Researcher: The target is a death domain-containing protein from Oncorhynchus, with this sequence: MDSSMYLYDVPPVLMEKFCKIIDSGDDSLGWRGLAARIVPSWTEVRRAERLEAIGKSPTRELIWSWAQQNKTVGDLVKVLEDMAHGRLLVMS

The starting minibinder is: MEILRRALARVEDAWERAMVYLLMPAMVNLIELVARVREAKRRGESPEELLRKIEKLHRHIREQAEELYRRFGDELHLEFIRELDREKARA

Modelled complex:
Amino acid sequence: MDSSMYLYDVPPVLMEKFCKIIDSGDDSLGWRGLAARIVPSWTEVRRAERLEAIGKSPTRELIWSWAQQNKTVGDLVKVLEDMAHGRLLVMS
Amino acid sequence: MEILRRALARVEDAWERAMVYLLMPAMVNLIELVARVREAKRRGESPEELLRKIEKLHRHIREQAEELYRRFGDELHLEFIRELDREKARA
Repeated sequence: MDSSMYLYDVPPVLMEKFCKIIDSGDDSLGWRGLAARIVPSWTEVRRAERLEAIGKSPTRELIWSWAQQNKTVGDLVKVLEDMAHGRLLVMS
Repeated sequence: MEILRRALARVEDAWERAMVYLLMPAMVNLIELVARVREAKRRGESPEELLRKIEKLHRHIREQAEELYRRFGDELHLEFIRELDREKARA
């Protein structure tokens, strides 16, 4: 899978597994950490909160909205790398 | 976490790289939950909610690593799964 592949072209089964991990994470590695990096508006955060409250995936909503901006797998790598470095720094 | 750092040094697929960056801190989170279970037990507090979180997180991490092994074939993903199961067992 090339880094230039658009997120909306990623096989749904792979994207769903990704969402399950983020949805299960705590604040810094959870959907709120993702939202802090890809969503500029607290209105979208509030929508994700409502989805979580009814048992739906907030990550799926956030990722789908971001993908509509023509974001790629390479863009996702950069976001996840930044989240990983922030978390691992705290661990030490 | 040496296993995942070694994977990043040789993995070229973009999705595989993304998932390694996802799984490194997810394993740290699992280790922290295990430590919290052990502390709750020492204090005589119920660890039941923490154990439920561990079961859920372990399952999702494990399923992702299994998919990476199935799709990409790198044995480092199997090494990661063995480490993941060892850490969970400490709860």

Modeller: All the structures and effects on binding described here are computed predictions, not laboratory measurements.

Researcher: The first candidate gives the binder asparagine in place of Tyr21 and leucine in place of Ala26. How does it fare?

Modeller: It is a poorer predicted binder. Tyr21, on the binder's second helix, lies against the target's Val77, Leu80 and Glu81, and the smaller asparagine loses Val77. Leu26 only grazes the target. The lost hydrophobic contact may be the cost, though the two edits cannot be separated.

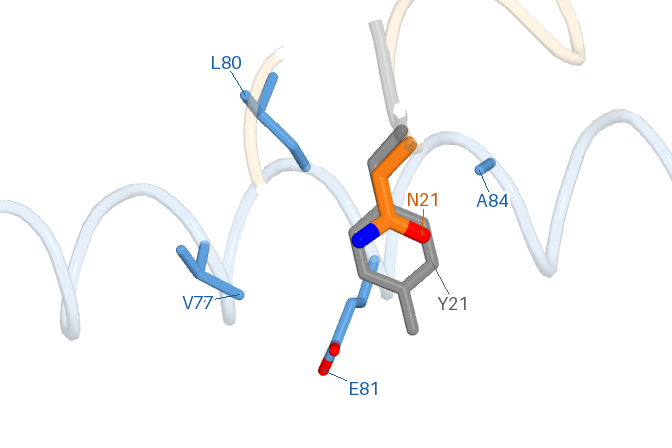
Asparagine in place of Tyr21, with the old side chain gray, the new one orange and the target's Val77, Leu80, Glu81 and Ala84 blue. The close-ups each come from a single predicted structure, whose polar contacts are dashed; the text counts only contacts that most of the models share.

Researcher: What about serine in place of Ala26 and lysine in place of Arg71, again on the starting design?

Modeller: Predicted affinity falls sharply. Serine, like alanine, only brushes the target's Ile21. Arg71, on the binder's third helix, rests against the target's Leu14, whereas lysine finds no steady partner. Packing also shifts along the second helix, and either edit could be responsible.

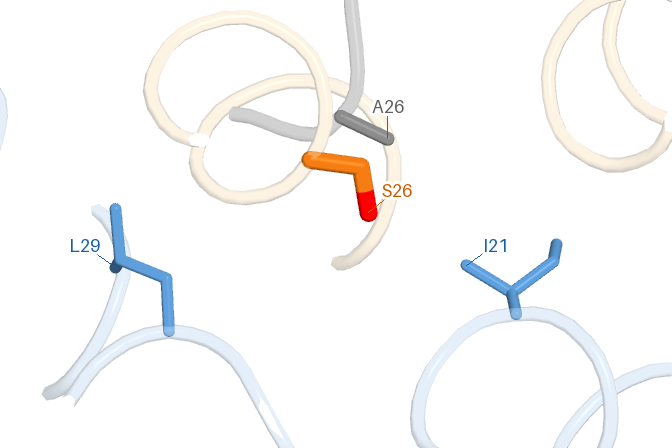
Serine in place of Ala26, near the target's Ile21 and Leu29.

Researcher: And glutamine in place of Asn29?

Modeller: That edit is predicted to be helpful, and this becomes the best design so far. Asn29, on the second helix, hydrogen-bonds to the target's Arg87. Glutamine instead bonds to the target's backbone at Ser24 and Asp26 and lies against Gly25, while the binder's Leu22 gains contact with the target's Leu80. Anchoring an amide to this stretch of backbone may explain the gain.

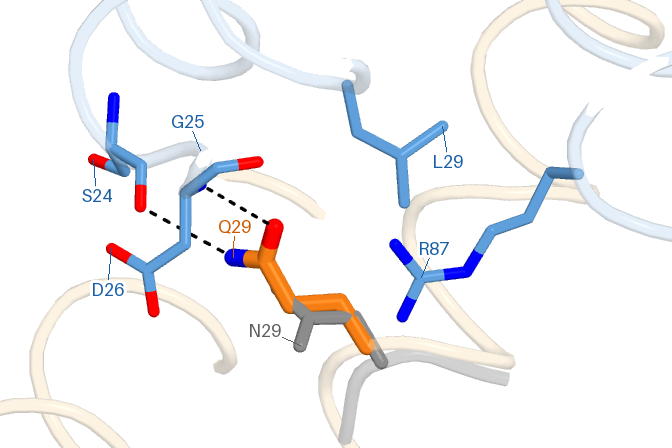
Glutamine in place of Asn29, with the target's Ser24, Gly25, Asp26 and Arg87.

Researcher: With Gln29 kept, what do tyrosine in place of Trp15 and methionine in place of Leu22 do?

Modeller: This candidate is expected to be a much weaker binder, and it has no reliable placement on the target. Trp15 normally nestles among the target's Met1, Val10, Leu14, Met15, Phe18, Val73 and Leu76, while Leu22 meets the target's Phe18, Ile21, Ile22 and Leu80. A smaller, more polar ring and a more flexible chain probably fit this hydrophobic surface poorly, though their separate effects are unknown.

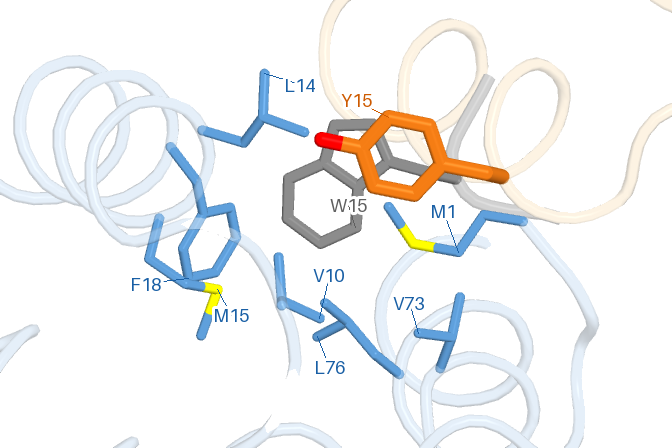
Tyrosine in place of Trp15, laid onto the earlier design's pose among target residues including Val10, Leu14, Phe18 and Leu76.

Researcher: What happens with tryptophan in place of Leu22 alone?

Modeller: Predicted affinity is lower. Tryptophan keeps the target's Ile21 and Ile22 and adds a hydrogen bond to the backbone of its Leu29, but gives up Phe18 and Leu80. The bulky ring seems unable to settle where leucine does.

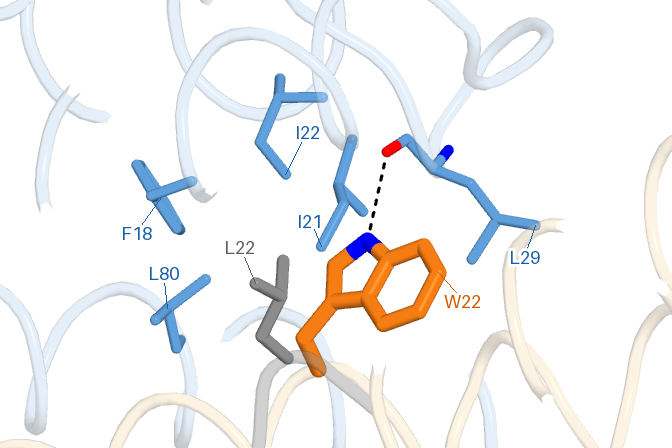
Tryptophan in place of Leu22, with the target's Phe18, Ile21, Ile22, Leu29 and Leu80.

Researcher: How about tryptophan in place of Asp13?

Modeller: It is predicted to be very harmful. Asp13, in the loop before the binder's second helix, touches the target's Met1 and hydrogen-bonds to its backbone. The variant cannot be placed with confidence, so its contacts are unknown, but a short hydrogen-bond acceptor may be needed here.

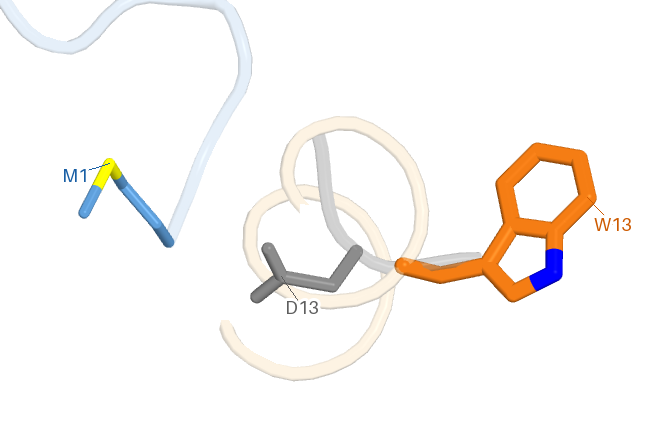
Tryptophan in place of Asp13, overlaid on the earlier design's pose beside the target's Met1.

Researcher: Next door, what does lysine in place of Ala14 do?

Modeller: It makes a far poorer predicted binder. The backbone hydrogen bond to the target's Met1 survives, as does contact with its Ser3, but lysine trades the target's Val73 for Asp2. A long, charged chain probably cannot tuck against that valine as a methyl group does.

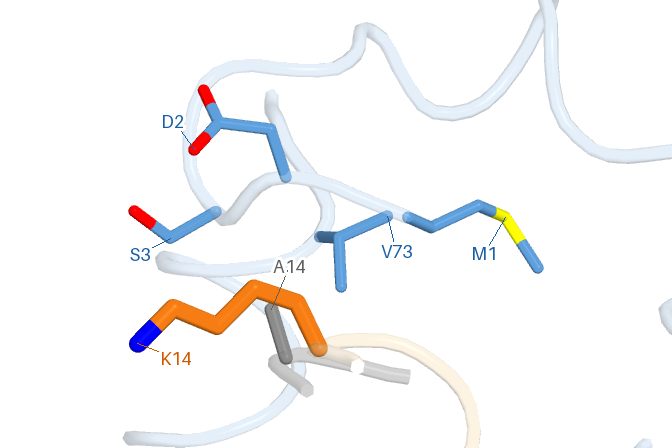
Lysine in place of Ala14, with the target's Met1, Asp2, Ser3 and Val73.

Researcher: And tyrosine in place of Asp13?

Modeller: Predicted affinity falls steeply, and no dependable pose emerges. Both aromatic replacements behave alike, supporting the idea that the small aspartate and its bond to the target's Met1 help position the binder.

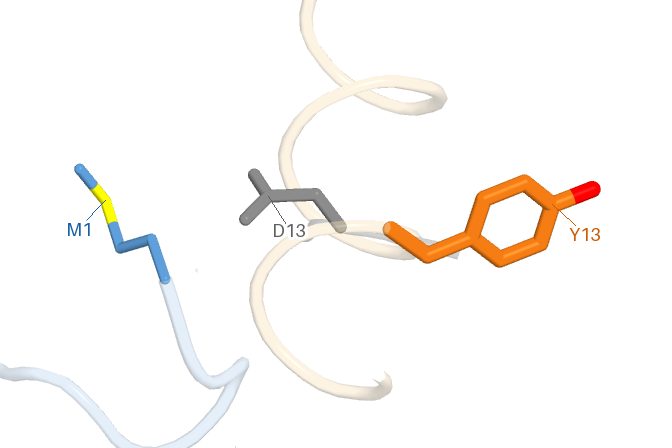
Tyrosine in place of Asp13, superimposed on the earlier design's pose near the target's Met1.

Researcher: On the third helix, what comes of arginine in place of Gln64?

Modeller: The candidate is expected to be a much weaker binder. Both side chains touch the target's Ile21, but the binder's Trp15 loses the target's Val73 and Leu76, and the binder's Ala18 loses the target's Val77. A positive charge near the target's Lys17 might nudge the binder out of position.

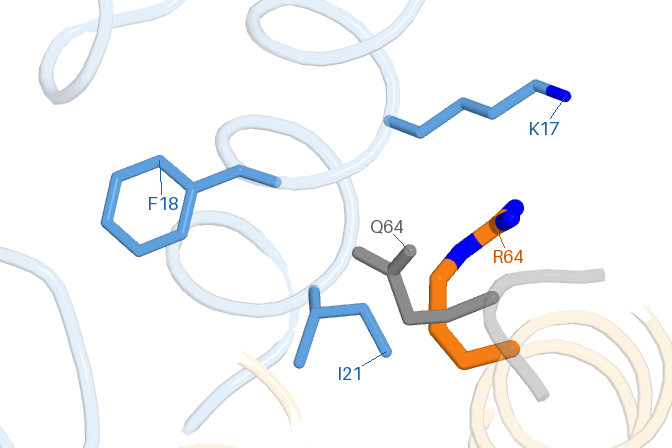
Arginine in place of Gln64, with the target's Lys17, Phe18 and Ile21.

Researcher: What about aspartate in place of Tyr21 together with leucine in place of Glu32?

Modeller: Predicted affinity is far lower, with no trustworthy pose. In the best design so far, Tyr21 covers the target's Val77 and Leu80 and hydrogen-bonds to its Glu81, while Glu32 forms a salt bridge with the target's Arg87. Aspartate could repel Glu81 and leucine cannot form the bridge, so both may contribute.

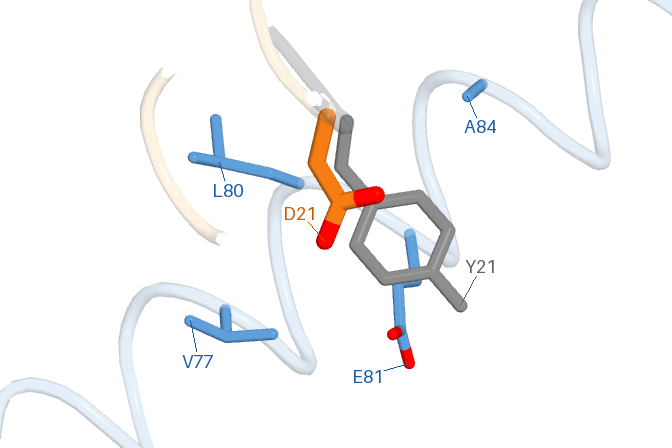
Aspartate in place of Tyr21, with the target's Val77, Leu80, Glu81 and Ala84.

Researcher: And tyrosine in place of Asp13 with phenylalanine in place of Tyr21?

Modeller: The pair is predicted to be very harmful, and the placement is again uncertain. Phenylalanine lacks the hydroxyl that bonds to the target's Glu81. However, the edit at position 13 causes a large predicted loss by itself, so this says little about phenylalanine.

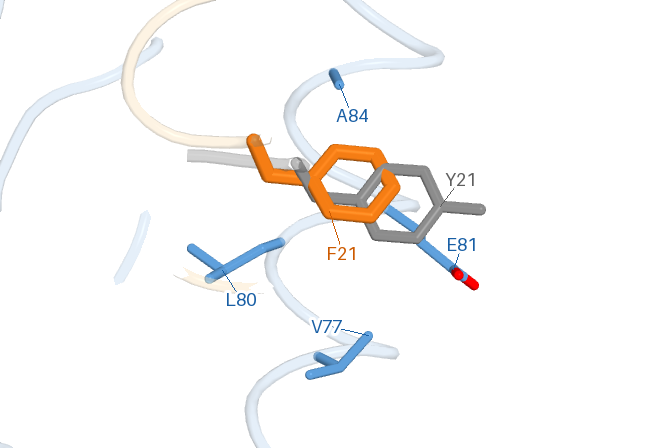
Phenylalanine in place of Tyr21, beside the target's Val77, Leu80, Glu81 and Ala84.

Researcher: How does methionine in place of Gln64 fare?

Modeller: Predicted affinity rises, and Met64 joins Gln29 in the best design so far. Glutamine touches the target's Ile21, whereas methionine also reaches its Lys17 and Phe18. A flexible, uncharged chain probably suits the aromatic ring and the hydrocarbon stem of the lysine better than glutamine or arginine does.

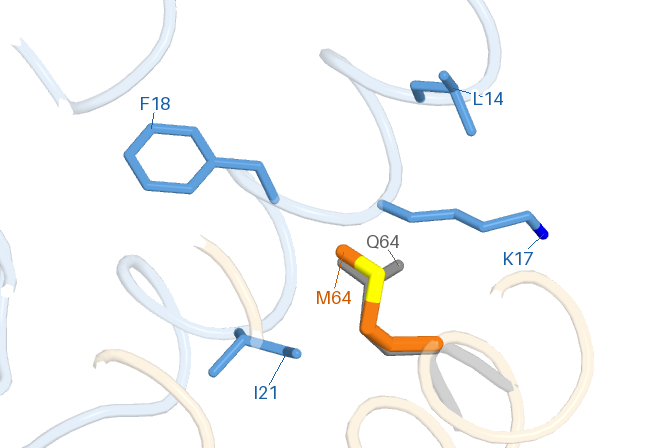
Methionine in place of Gln64, with the target's Leu14, Lys17, Phe18 and Ile21.

Researcher: From there, what does arginine in place of Lys56 do?

Modeller: It is predicted to be harmless but brings no gain, so lysine stays. Either side chain on this part of the third helix just skims the target's Ser24, and the charge is preserved.

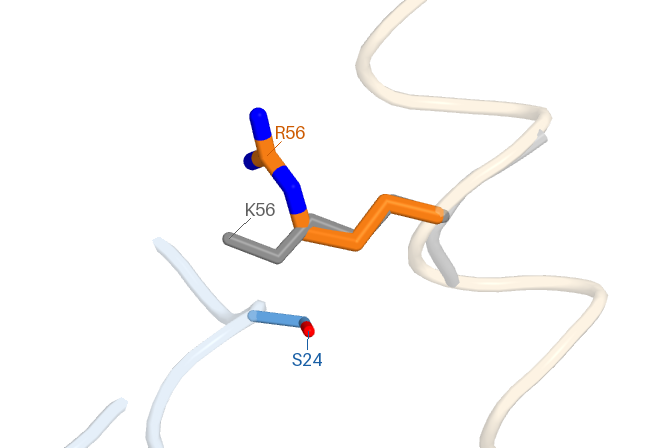
Arginine in place of Lys56, near the target's Ser24.

Researcher: What about isoleucine in place of Leu22?

Modeller: That gives a much poorer predicted binder. Isoleucine meets the same target residues, Phe18, Ile21, Ile22 and Leu80, so the contacts do not explain the loss. Branching next to the backbone may suit the helix less well, but that is conjecture.

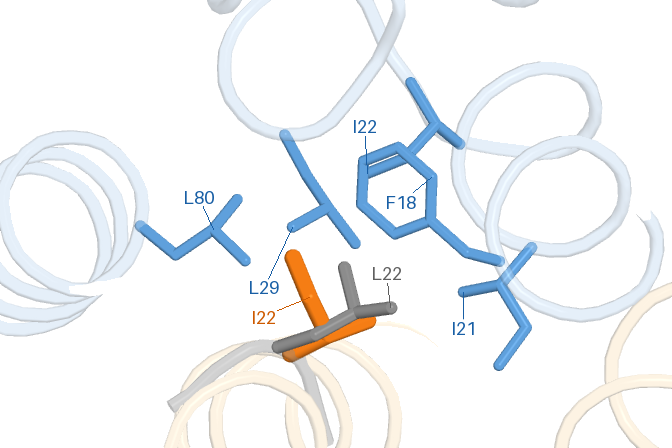
Isoleucine in place of Leu22, among the target's Phe18, Ile21, Ile22 and Leu80.

Researcher: And glutamate in place of Arg36?

Modeller: Predicted affinity is about the same, and the edit is not kept. Neither residue at this second-helix position makes steady contact with the target, which probably explains why reversing the charge matters so little.

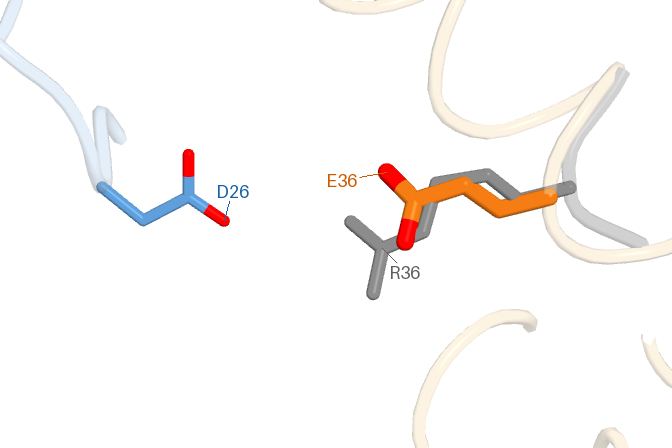
Glutamate in place of Arg36, with the target's Asp26.

Researcher: What follows from valine in place of Leu57?

Modeller: The candidate is expected to bind about equally well, so leucine remains. Leu57, on the third helix, only brushes the target's Ile21 and Ser24, and valine just the latter. The binder's Lys53 gains a hydrogen bond to the target's backbone at Ser24 while Gln29 loses its bond at Asp26, perhaps an even trade.

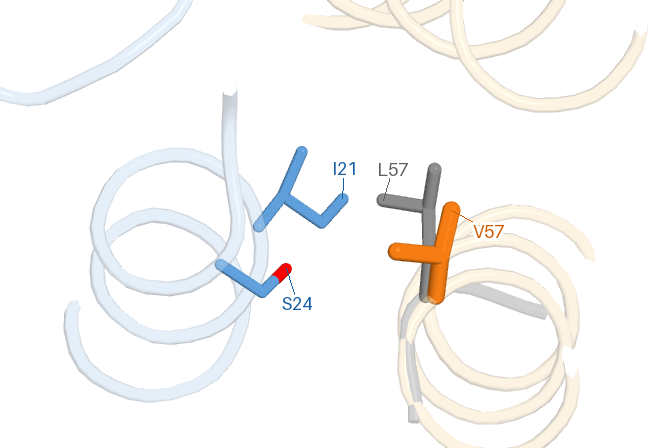
Valine in place of Leu57, near the target's Ile21 and Ser24.

Researcher: How about valine in place of Ala18?

Modeller: Predicted affinity falls a long way. Ala18, on the second helix, sits against the target's Val77, while valine meets the target's Phe18, Leu76 and Leu80 instead. Further along, the binder's Gln29 loses its hold on the target's Gly25 and Asp26. The added bulk may wedge the helix out of place despite the new hydrophobic contacts.

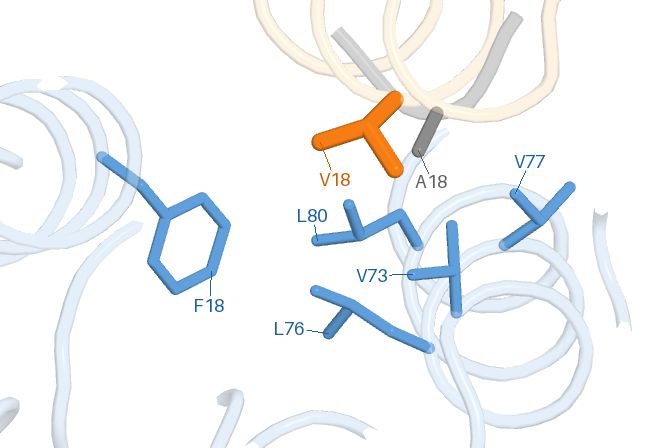
Valine in place of Ala18, with the target's Phe18, Leu76, Val77 and Leu80.

Researcher: What do alanine in place of Val11 and aspartate in place of Val28 do?

Modeller: Together they make a better predicted binder, and both enter the best design so far. Position 11, in a binder loop, has no steady target contact before or after. Val28, on the second helix, touches the target's Met91, and aspartate keeps that contact while adding a salt bridge to the target's Arg87. The bridge is a plausible cause, but neither edit appears alone.

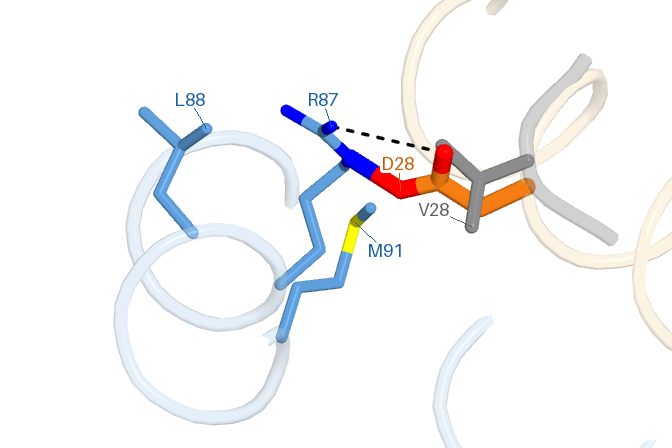
Aspartate in place of Val28, with the target's Arg87, Leu88 and Met91.

Researcher: On that design, what about asparagine in place of Gln29, restoring the starting residue?

Modeller: Predicted affinity is essentially unchanged, so glutamine stays. Both amides now hydrogen-bond to the target's Asp26, including its backbone, and touch its Leu29. In the starting design, asparagine bonds to the target's Arg87 instead. Engaging the Asp26 loop therefore seems to matter more than which amide does it.

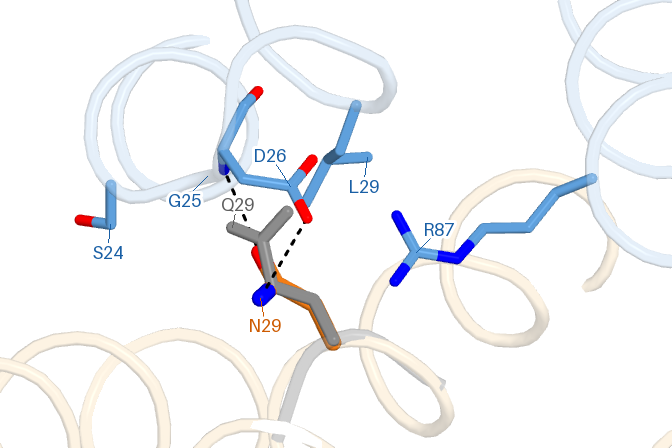
Asparagine in place of Gln29, with the target's Gly25, Asp26, Leu29 and Arg87.

Researcher: Which design is best overall?

Modeller: The one carrying Ala11, Asp28, Gln29 and Met64. It is expected to be a much stronger binder than the start, and its interface is predicted with confidence. Its sequence is: MEILRRALARAEDAWERAMVYLLMPAMDQLIELVARVREAKRRGESPEELLRKIEKLHRHIREMAEELYRRFGDELHLEFIRELDREKARA

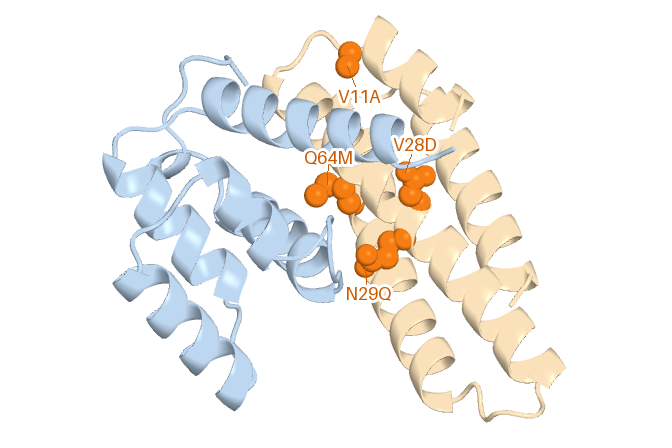
The whole final complex, with the target pale blue, the binder pale orange and the side chains that differ from the start as orange spheres.

Researcher: So what does this target want from a binder?

Modeller: The predictions favor a closely fitted hydrophobic face on the binder's second helix. Trp15 and Leu22 cover the surface around the target's Phe18, and Tyr21 lies over the target's Val77 and Leu80. Binder positions 14 and 18 do best with a small alanine, and position 13 with an aspartate that can bond to the backbone of the target's Met1.

Around that core, they favor a flexible, nonpolar methionine at binder position 64 and an amide at 29 that engages the target's Asp26 loop. An acid at 28 facing the target's Arg87 also looks useful, although that evidence, like the evidence for Trp15 and Tyr21, comes from paired edits. Peripheral positions 36, 56 and 57 tolerate the replacements tried.

The predictions argue against aromatic rings at binder position 13, larger side chains at 14 or 18, and arginine at 64. At 22 they favor leucine over both tryptophan and isoleucine, which suggests that a hydrophobic side chain must also have the shape to fit.